Mutating an antibody Fv against a DUF1653 domain-containing protein

The starting design is an antibody Fv that sits with both chains against its target, a DUF1653 domain-containing protein. All structures and binding outcomes here are predictions, with no experimental measurements behind them.

Target: MSLQRGIYQHYKGNLYQVFSVAKHSETEEELVVYQCLYGDYSTWVRPLEMFTETLKMADGSIVPRFKLIQST

Starting design: VH: EVQLVQSGAEVKKPGASVKVSCKASGYTLSKEDHHWVRQAPGQGLEWIGGIFYDIHSTIYRRKFQGRVTMTADTSTSTVYMELSSLRSEDTAVYYCAREEETGEFYWGQGTLVTVSS VL: DVQVTQSPSSLSASVGDRVTITCRSSQSLLLFFNVYLLSWYLHKPGKAPQLLIYEASNRASGVPDRFSGSGSGTDFTLTISSLQPEDFATYYCMQLFYTTYTFGQGTKVEIK

In silico complex, binder last:
């Protein structure tokens, strides 16, 4: 399953550019490659399942941990 | 039981630094965001900054950028805030807080920092 | 930066009164699908702040039913339906905007 490239918003409001989904060369775990669009603009990786998980809010609503805002 | 216990009151001279500690118990330190908030005499609450675990980032309010450092030591379950180049207007009660849900701060008891010549 | 303004700055009331405090931001704070990241705190001198309401309308554990929050967009309200002696305190709203938390200036509720 591919992840759409684009600008994502973390549920606390921060913005990220997702570049791709990569595989770890030793474990083959799928990792989302993304860059902070704030602060030092550092680049990070996170397991695909963690990036795409959802959260249950206090009112029972389900929101994504990272929401696609704009495709690129 | 979840608790945040802060270090004791401090008296500092202008130009010095202060490092306030906040010892956490009853939860995994690296799994929750932590914040520092202050209240100067006669003033409201002011967010200084926070350590955000999920994004591996520490974010400071712009006015404190360059003077504040926030760190966490998971081996001792302690978070720290260091404020440098102290001025008299930095006199305040400093609170650490953990954040459970977004905007749900649970606070330490506060640490009075007095800056006087 | 987002500006957060509370109204009124202070008020005097009697036990049993209905009290309404408003919080207004300079920008809309709706980030995720109708979820407003706004909280209300009670603060007394010498005590740590106490959480009352989170996500605009959800009462924190142990907070009495007389406290309620409402609002949307840029305008939010804390209501105390029947003021009690322990409710004389300063109240703050706090809003999240792009990982930055901003407090309103506070509303002092005094006994009349």
């Amino acid at each position: 399953m591919s992840l759409q490239r684009g600008i994502y918003q973390h549920y606390k409001g921060n913005l990220y550019q997702v570049f791709s989904v990569a595989k770890h060369s030793e474990t083959e775990e799928e990792l989302v490659v993304y860059q902070c669009l704030y602060g030092d603009y550092s680049t990070w990786v996170r397991p695909l399942e963690m990036f795409t998980e959802t959260l249950k809010m206090a009112d029972g609503s389900i929101v994504p941990r990272f929401k696609l805002i704009q495709s690129t | 039981e979840v608790q945040l216990v802060q270090s004791g009151a401090e008296v500092k001279k202008p130009g010095a630094s202060v490092k306030v500690s906040c010892k956490a118990s009853g939860y995994t330190l690296s799994k929750e965001d932590h914040h520092w908030v202050r209240q100067a005499p006669g003033q409201g609450l002011e967010w200084i900054g926070g350590i955000f675990y999920d994004i591996h980032s520490t974010i400071y309010r712009r006015k404190f950028q360059g003077r504040v450092t926030m760190t966490a030591d998971t081996s001792t379950s302690t978070v720290y805030m260091e404020l440098s180049s102290l001025r008299s207007e930095d006199t305040a009660v400093y609170y650490c807080a953990r954040e459970e849900e977004t905007g749900e701060f649970y606070w330490g008891q506060g640490t009075l920092v007095t800056v006087s010549s | 930066d987002v500006q957060v303004t509370q109204s009124p700055s202070s008020l005097s009331a009697s036990v049993g009164d209905r009290v309404t405090i408003t919080c207004r931001s300079s920008q809309s704070l709706l980030l995720f699908f109708n979820v407003y990241l706004l909280s209300w705190y009670l603060h007394k001198p010498g005590k740590a702040p106490q959480l009352l309401i989170y996500e605009a309308s959800n009462r924190a554990s142990g907070v009495p039913d007389r406290f309620s929050g409402s609002g949307s967009g840029t305008d939010f309200t804390l209501t105390i339906s029947s003021l009690q002696p322990e409710d004389f305190a300063t109240y703050y709203c706090m809003q999240l905007f792009y990982t930055t938390y901003t407090f309103g200036q506070g509303t002092k509720v005094e006994i009349k």

Numbering runs sequentially along each chain. Target K12, in a loop, forms salt bridges with heavy-chain D33 and E99. Heavy-chain CDR-H2 meets target H10, Y16, W44, R46 and R65, while light-chain CDR-L1 and CDR-L2 cover target M57, A58, V63, P64 and K67. Each variant is compared with the parent sequence, the best design so far.

Heavy-chain D54->W + T102->W replaces an aspartate that hydrogen-bonds to target H10 and pairs with R46 and R65, and a threonine resting against target K12. This variant's predicted engagement with the target fades. Neither tryptophan can be placed confidently, so the lost salt bridges are only a plausible cause.

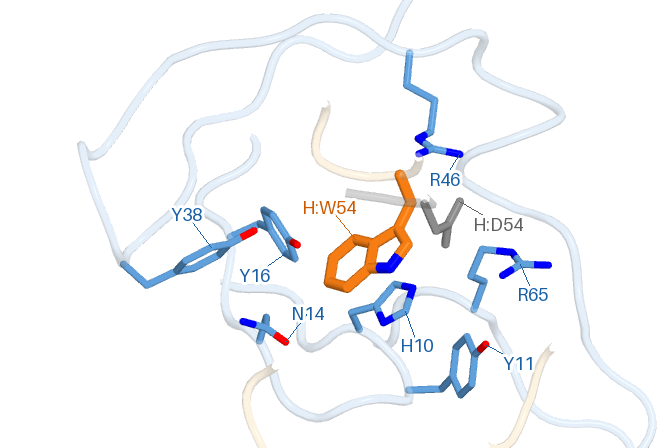
Heavy-chain D54->W, with the old side chain gray, the new one orange, and target residues including H10, R46 and R65 blue. Only one of the repeated predictions is pictured each time, with dashes for its possible hydrogen bonds; a bond that most other predictions lack is treated as absent in the text.

Light-chain F33->W enlarges a CDR-L1 ring lying against target V63, P64 and K67. Of the parent sequence and this variant, the better predicted binder is the variant, which is carried forward. The tryptophan touches target M57 and V63 and hydrogen-bonds to the Y11 backbone. Its ring NH, a donor that phenylalanine lacks, may explain the gain.

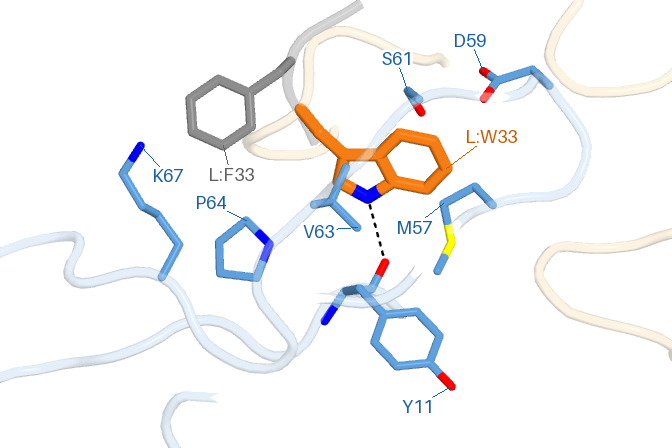
Light-chain F33->W with target Y11, M57 and V63.

Light-chain F32->Q + W33->I + Y98->W changes that tryptophan and two other aromatics. Light-chain F32 touches target Q9, Y11, P64 and K67, while Y98, in CDR-L3, contacts target K12 through L15, L37 and Y38. Following these mutations, predicted binding is greatly reduced. The pose shifts: the glutamine only grazes target Q9, the isoleucine finds no stable partner, and the new tryptophan keeps just target G13 and L15. Losing aromatic packing in CDR-L1 probably contributes.

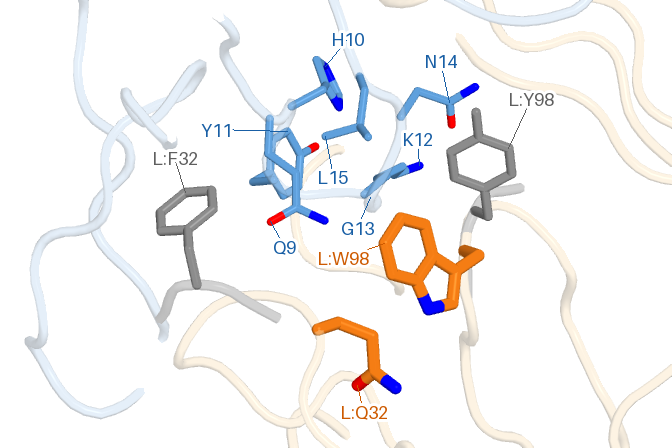
Light-chain Y98->W + F32->Q with target Q9, G13 and L15.

Light-chain L37->M + Y98->W alters the same tyrosine and a CDR-L1 leucine that brushes target K12. Carrying both, the binder is expected to attach much less firmly. The methionine scarcely reaches target M57, and the tryptophan touches only target L15, without the tyrosine's hydrogen bonds. The larger ring may fit poorly here, though it is never tested alone.

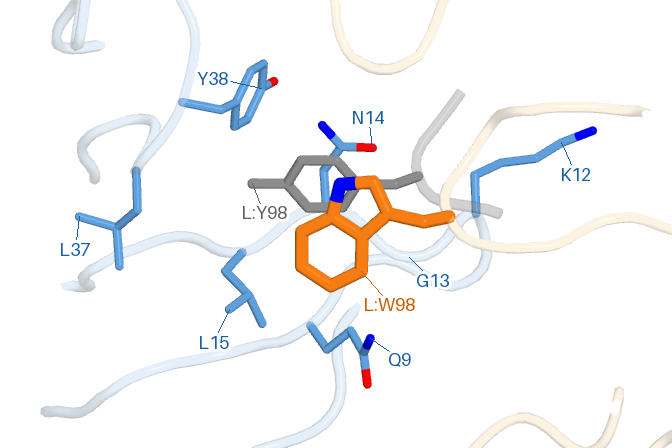
Light-chain Y98->W with target G13, L15 and Y38.

Heavy-chain D54->R reverses the charge of the CDR-H2 residue paired with target R46 and R65. Engineered into the parent sequence, it sharply loosens modelled binding. Both of the aspartate's salt bridges disappear, and the arginine lies near the likewise positive target K12. This basic patch appears to need an acidic partner.

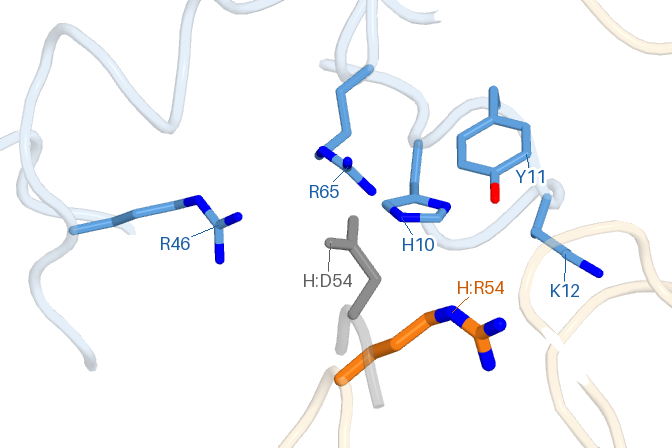
Heavy-chain D54->R with target K12, R46 and R65.

Heavy-chain S57->Q + light-chain N58->Y changes CDR-H2 and CDR-L2 residues that hardly reach target Y38 and D59, respectively. The variant's predicted engagement intensifies, and it becomes the parent sequence. The glutamine now rests against target Y38 and the tyrosine against target D59. Longer side chains plausibly close gaps, although their contributions cannot be separated.

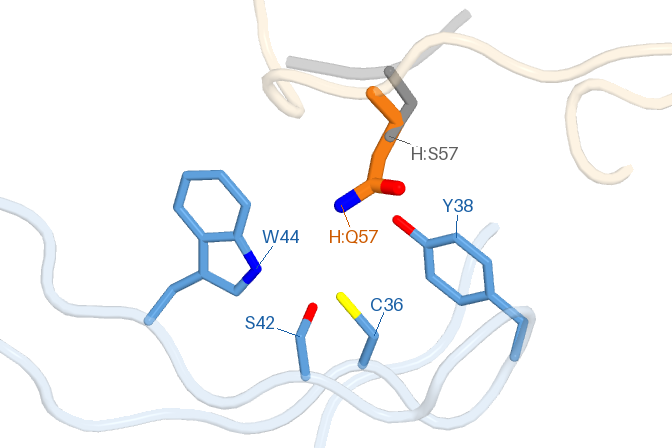
Heavy-chain S57->Q with target Y38 and W44.

Heavy-chain E99->D + light-chain F32->Y + light-chain W33->F shortens a CDR-H3 acid paired with target K12 and changes two rings. In this parent, the phenylalanine contacts target Q9, K67 and I69, and the tryptophan target Y11 and V63. Between parent and variant, the better predicted binder is the variant, so all three mutations are kept. The aspartate retains the salt bridge, and the restored phenylalanine covers target V63, P64 and K67. The tyrosine lies against target Y11, V63 and K67 and hydrogen-bonds to the backbone of P64, R65 and K67. Those bonds may outweigh whatever the tryptophan offered.

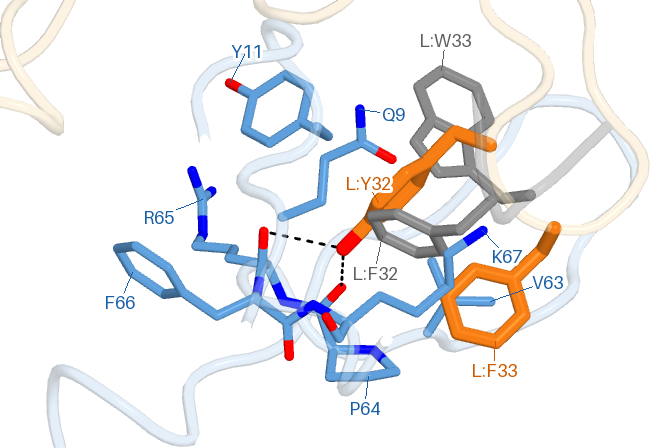
Light-chain F32->Y + W33->F with target Y11 and V63 through K67.

Heavy-chain T102->P replaces a CDR-H3 threonine now touching target L55. Following this mutation, computed binding is greatly reduced. The proline meets target Y11 and K12, but neighboring heavy-chain E101 loses its bonds to target Y11, K12 and R65. Proline restricts the backbone and probably bends the loop out of position.

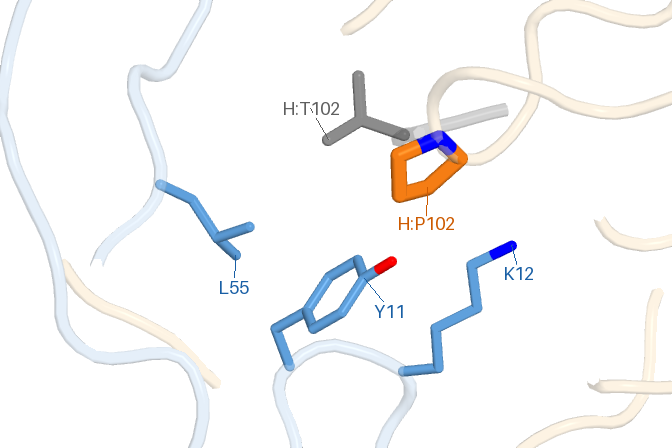
Heavy-chain T102->P with target Y11, K12 and L55.

Light-chain Y98->T removes a ring that, in the current parent, touches only target G13. Carrying it, the binder is expected to attach about as firmly, and the parent sequence stays. The threonine keeps that contact and adds a backbone hydrogen bond with target K12, suggesting that the ring is dispensable in this setting.

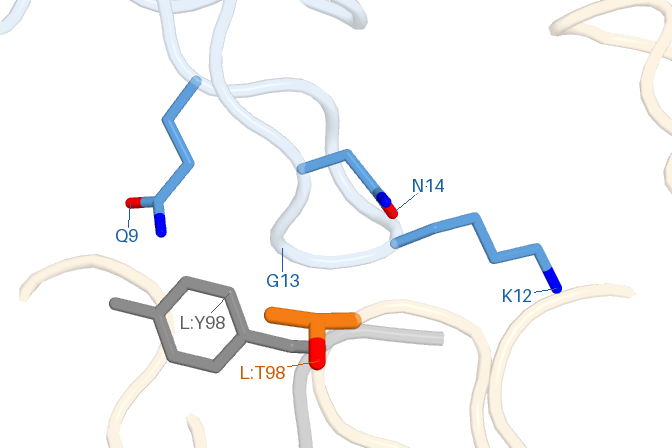
Light-chain Y98->T with target K12 and G13.

Light-chain T99->S trims a CDR-L3 residue that rests against target K12 and N14 and hydrogen-bonds to both. Introduced into the parent sequence, it roughly preserves predicted binding and is not adopted. Serine loses the packing but keeps both hydrogen bonds, so the methyl group seems to matter little.

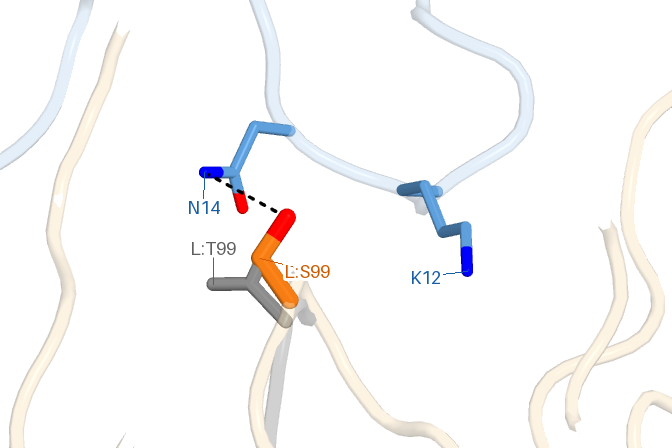
Light-chain T99->S with target K12 and N14.

Light-chain V35->I + Y58->V + T99->W changes that threonine, a valine on target M57, and the tyrosine on target A58 and D59. The variant's modelled engagement fades steeply. The isoleucine adds target Y11, the new valine loses target D59, and the tryptophan reaches target H10 but gives up the backbone bond to K12. Heavy-chain D54 and I55 stop packing against target H10, so the tryptophan may be crowding them out.

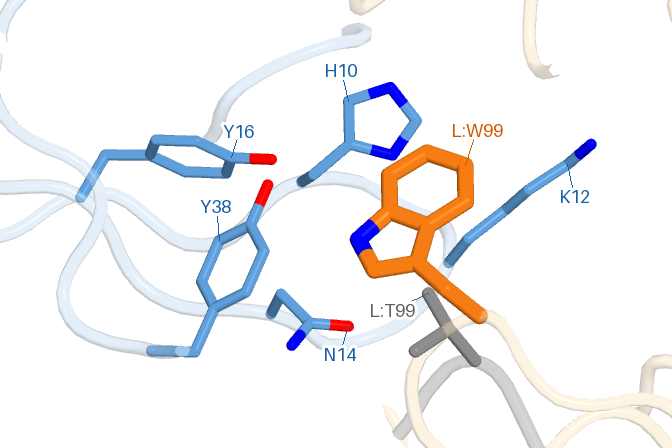
Light-chain T99->W with target H10, K12 and N14.

Heavy-chain F52->W + heavy-chain Y53->P + light-chain F33->L replaces rings that respectively touch target K12, hydrogen-bond to target R65, and cover target V63, P64 and K67. Of the two designs, the parent sequence is by far the better predicted binder. The tryptophan still meets target K12 and the leucine settles on target Y11, M57 and V63, but the proline makes no lasting contact. A lost hydrogen bond and a strained CDR-H2 are possible causes.

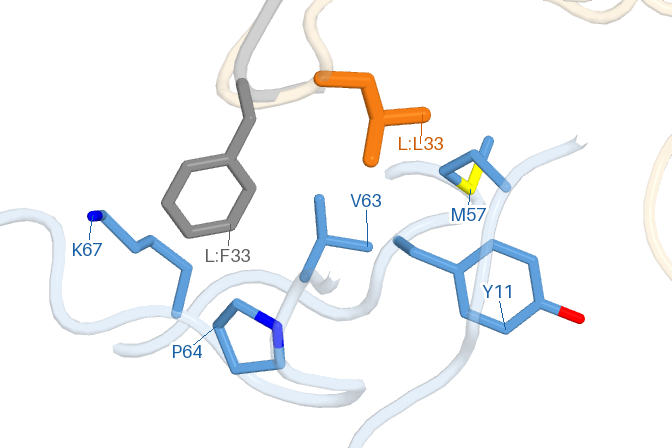
Light-chain F33->L with target Y11, M57 and V63.

Light-chain E55->M replaces a CDR-L2 glutamate that lies against target M57 and A58 and hydrogen-bonds to the A58 backbone. Following this mutation, predicted binding is sharply reduced. Methionine keeps only the contact with target M57, and heavy-chain E101 loses its bonds to target Y11 and R65. The glutamate's hydrogen bond may help seat the wider interface.

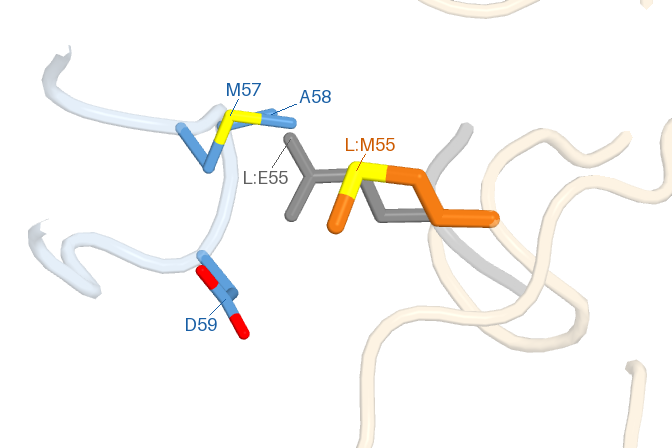
Light-chain E55->M with target M57, A58 and D59.

Heavy-chain I55->D + E101->N changes an isoleucine against target H10 and Y16, and the glutamate contacting target Y11, K12, L55 and R65. Carrying these, the binder is expected to attach far less firmly. The aspartate hydrogen-bonds to target Y16 and Y38, while the asparagine merely skims target Y11. The new bonds apparently cannot repay the lost nonpolar packing and salt bridge.

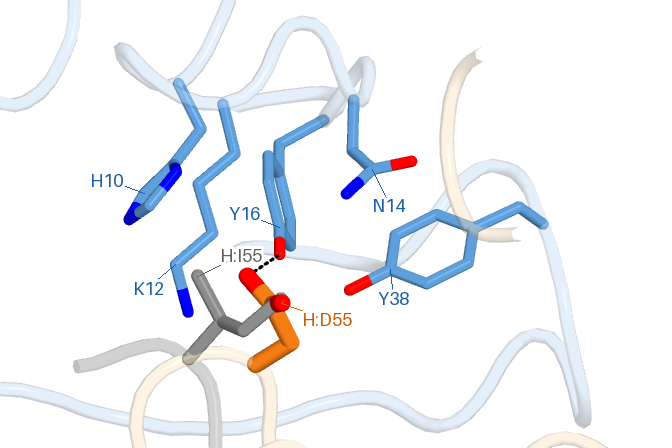
Heavy-chain I55->D with target H10, Y16 and Y38.

Heavy-chain F52->Y + light-chain Y101->F adds a hydroxyl to a ring touching target K12 and removes one from a CDR-L3 ring hydrogen-bonded to it. Built into the parent sequence, the pair loosens predicted binding. Both new rings only graze the lysine, suggesting that its pocket is sensitive to where a hydroxyl sits.

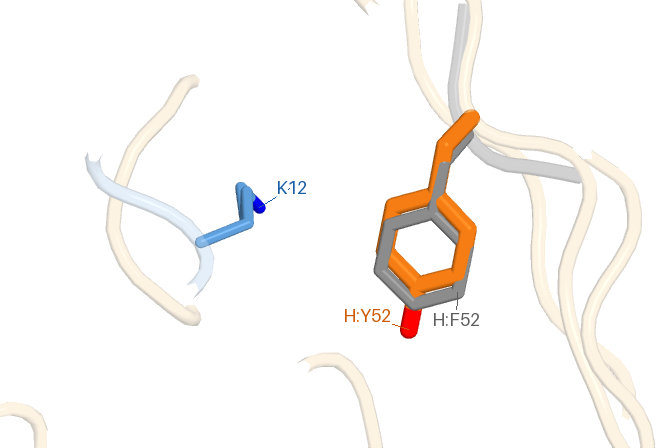
Heavy-chain F52->Y with target K12.

The best design overall carries heavy-chain S57->Q + E99->D and light-chain F32->Y + N58->Y, with light-chain position 33 back at phenylalanine. It is predicted to bind far better than the starting design, with a confidently modelled interface.

Final design: VH: EVQLVQSGAEVKKPGASVKVSCKASGYTLSKEDHHWVRQAPGQGLEWIGGIFYDIHQTIYRRKFQGRVTMTADTSTSTVYMELSSLRSEDTAVYYCARDEETGEFYWGQGTLVTVSS VL: DVQVTQSPSSLSASVGDRVTITCRSSQSLLLYFNVYLLSWYLHKPGKAPQLLIYEASYRASGVPDRFSGSGSGTDFTLTISSLQPEDFATYYCMQLFYTTYTFGQGTKVEIK

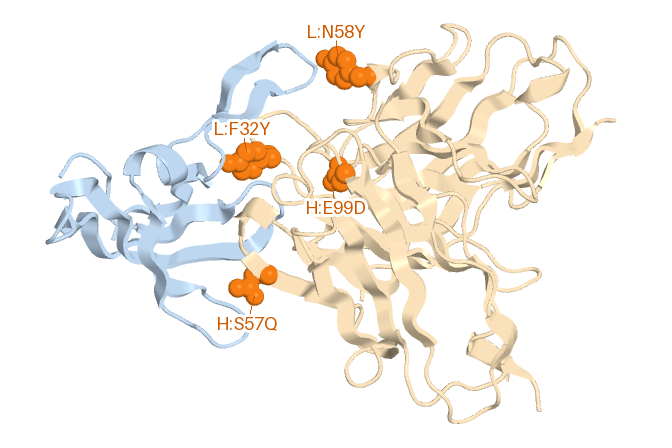
The final complex, with the target pale blue, the binder pale orange, and side chains that differ from the start as orange spheres.

The predictions favor surrounding target K12 with acids at heavy-chain 33 and 99, phenylalanine at heavy-chain 52 and tyrosine at light-chain 101. They also favor acids facing the target's arginines: heavy-chain D54 for target R46 and R65, and heavy-chain E101 for target R65. Light-chain Y32 and E55 supply hydrogen bonds to the target backbone, while an aromatic at light-chain 33 and nonpolar heavy-chain I55 supply packing. Heavy-chain Q57 and light-chain Y58 extend the contact to target Y38 and D59. Several of these preferences rest only on combined mutations or modelled contacts.

Smaller hydroxyl-bearing residues are tolerated at light-chain 98 and 99. The predictions argue most clearly against a positive charge at heavy-chain 54, proline at heavy-chain 102 and methionine at light-chain 55, and more tentatively against tryptophan at light-chain 98 or 99.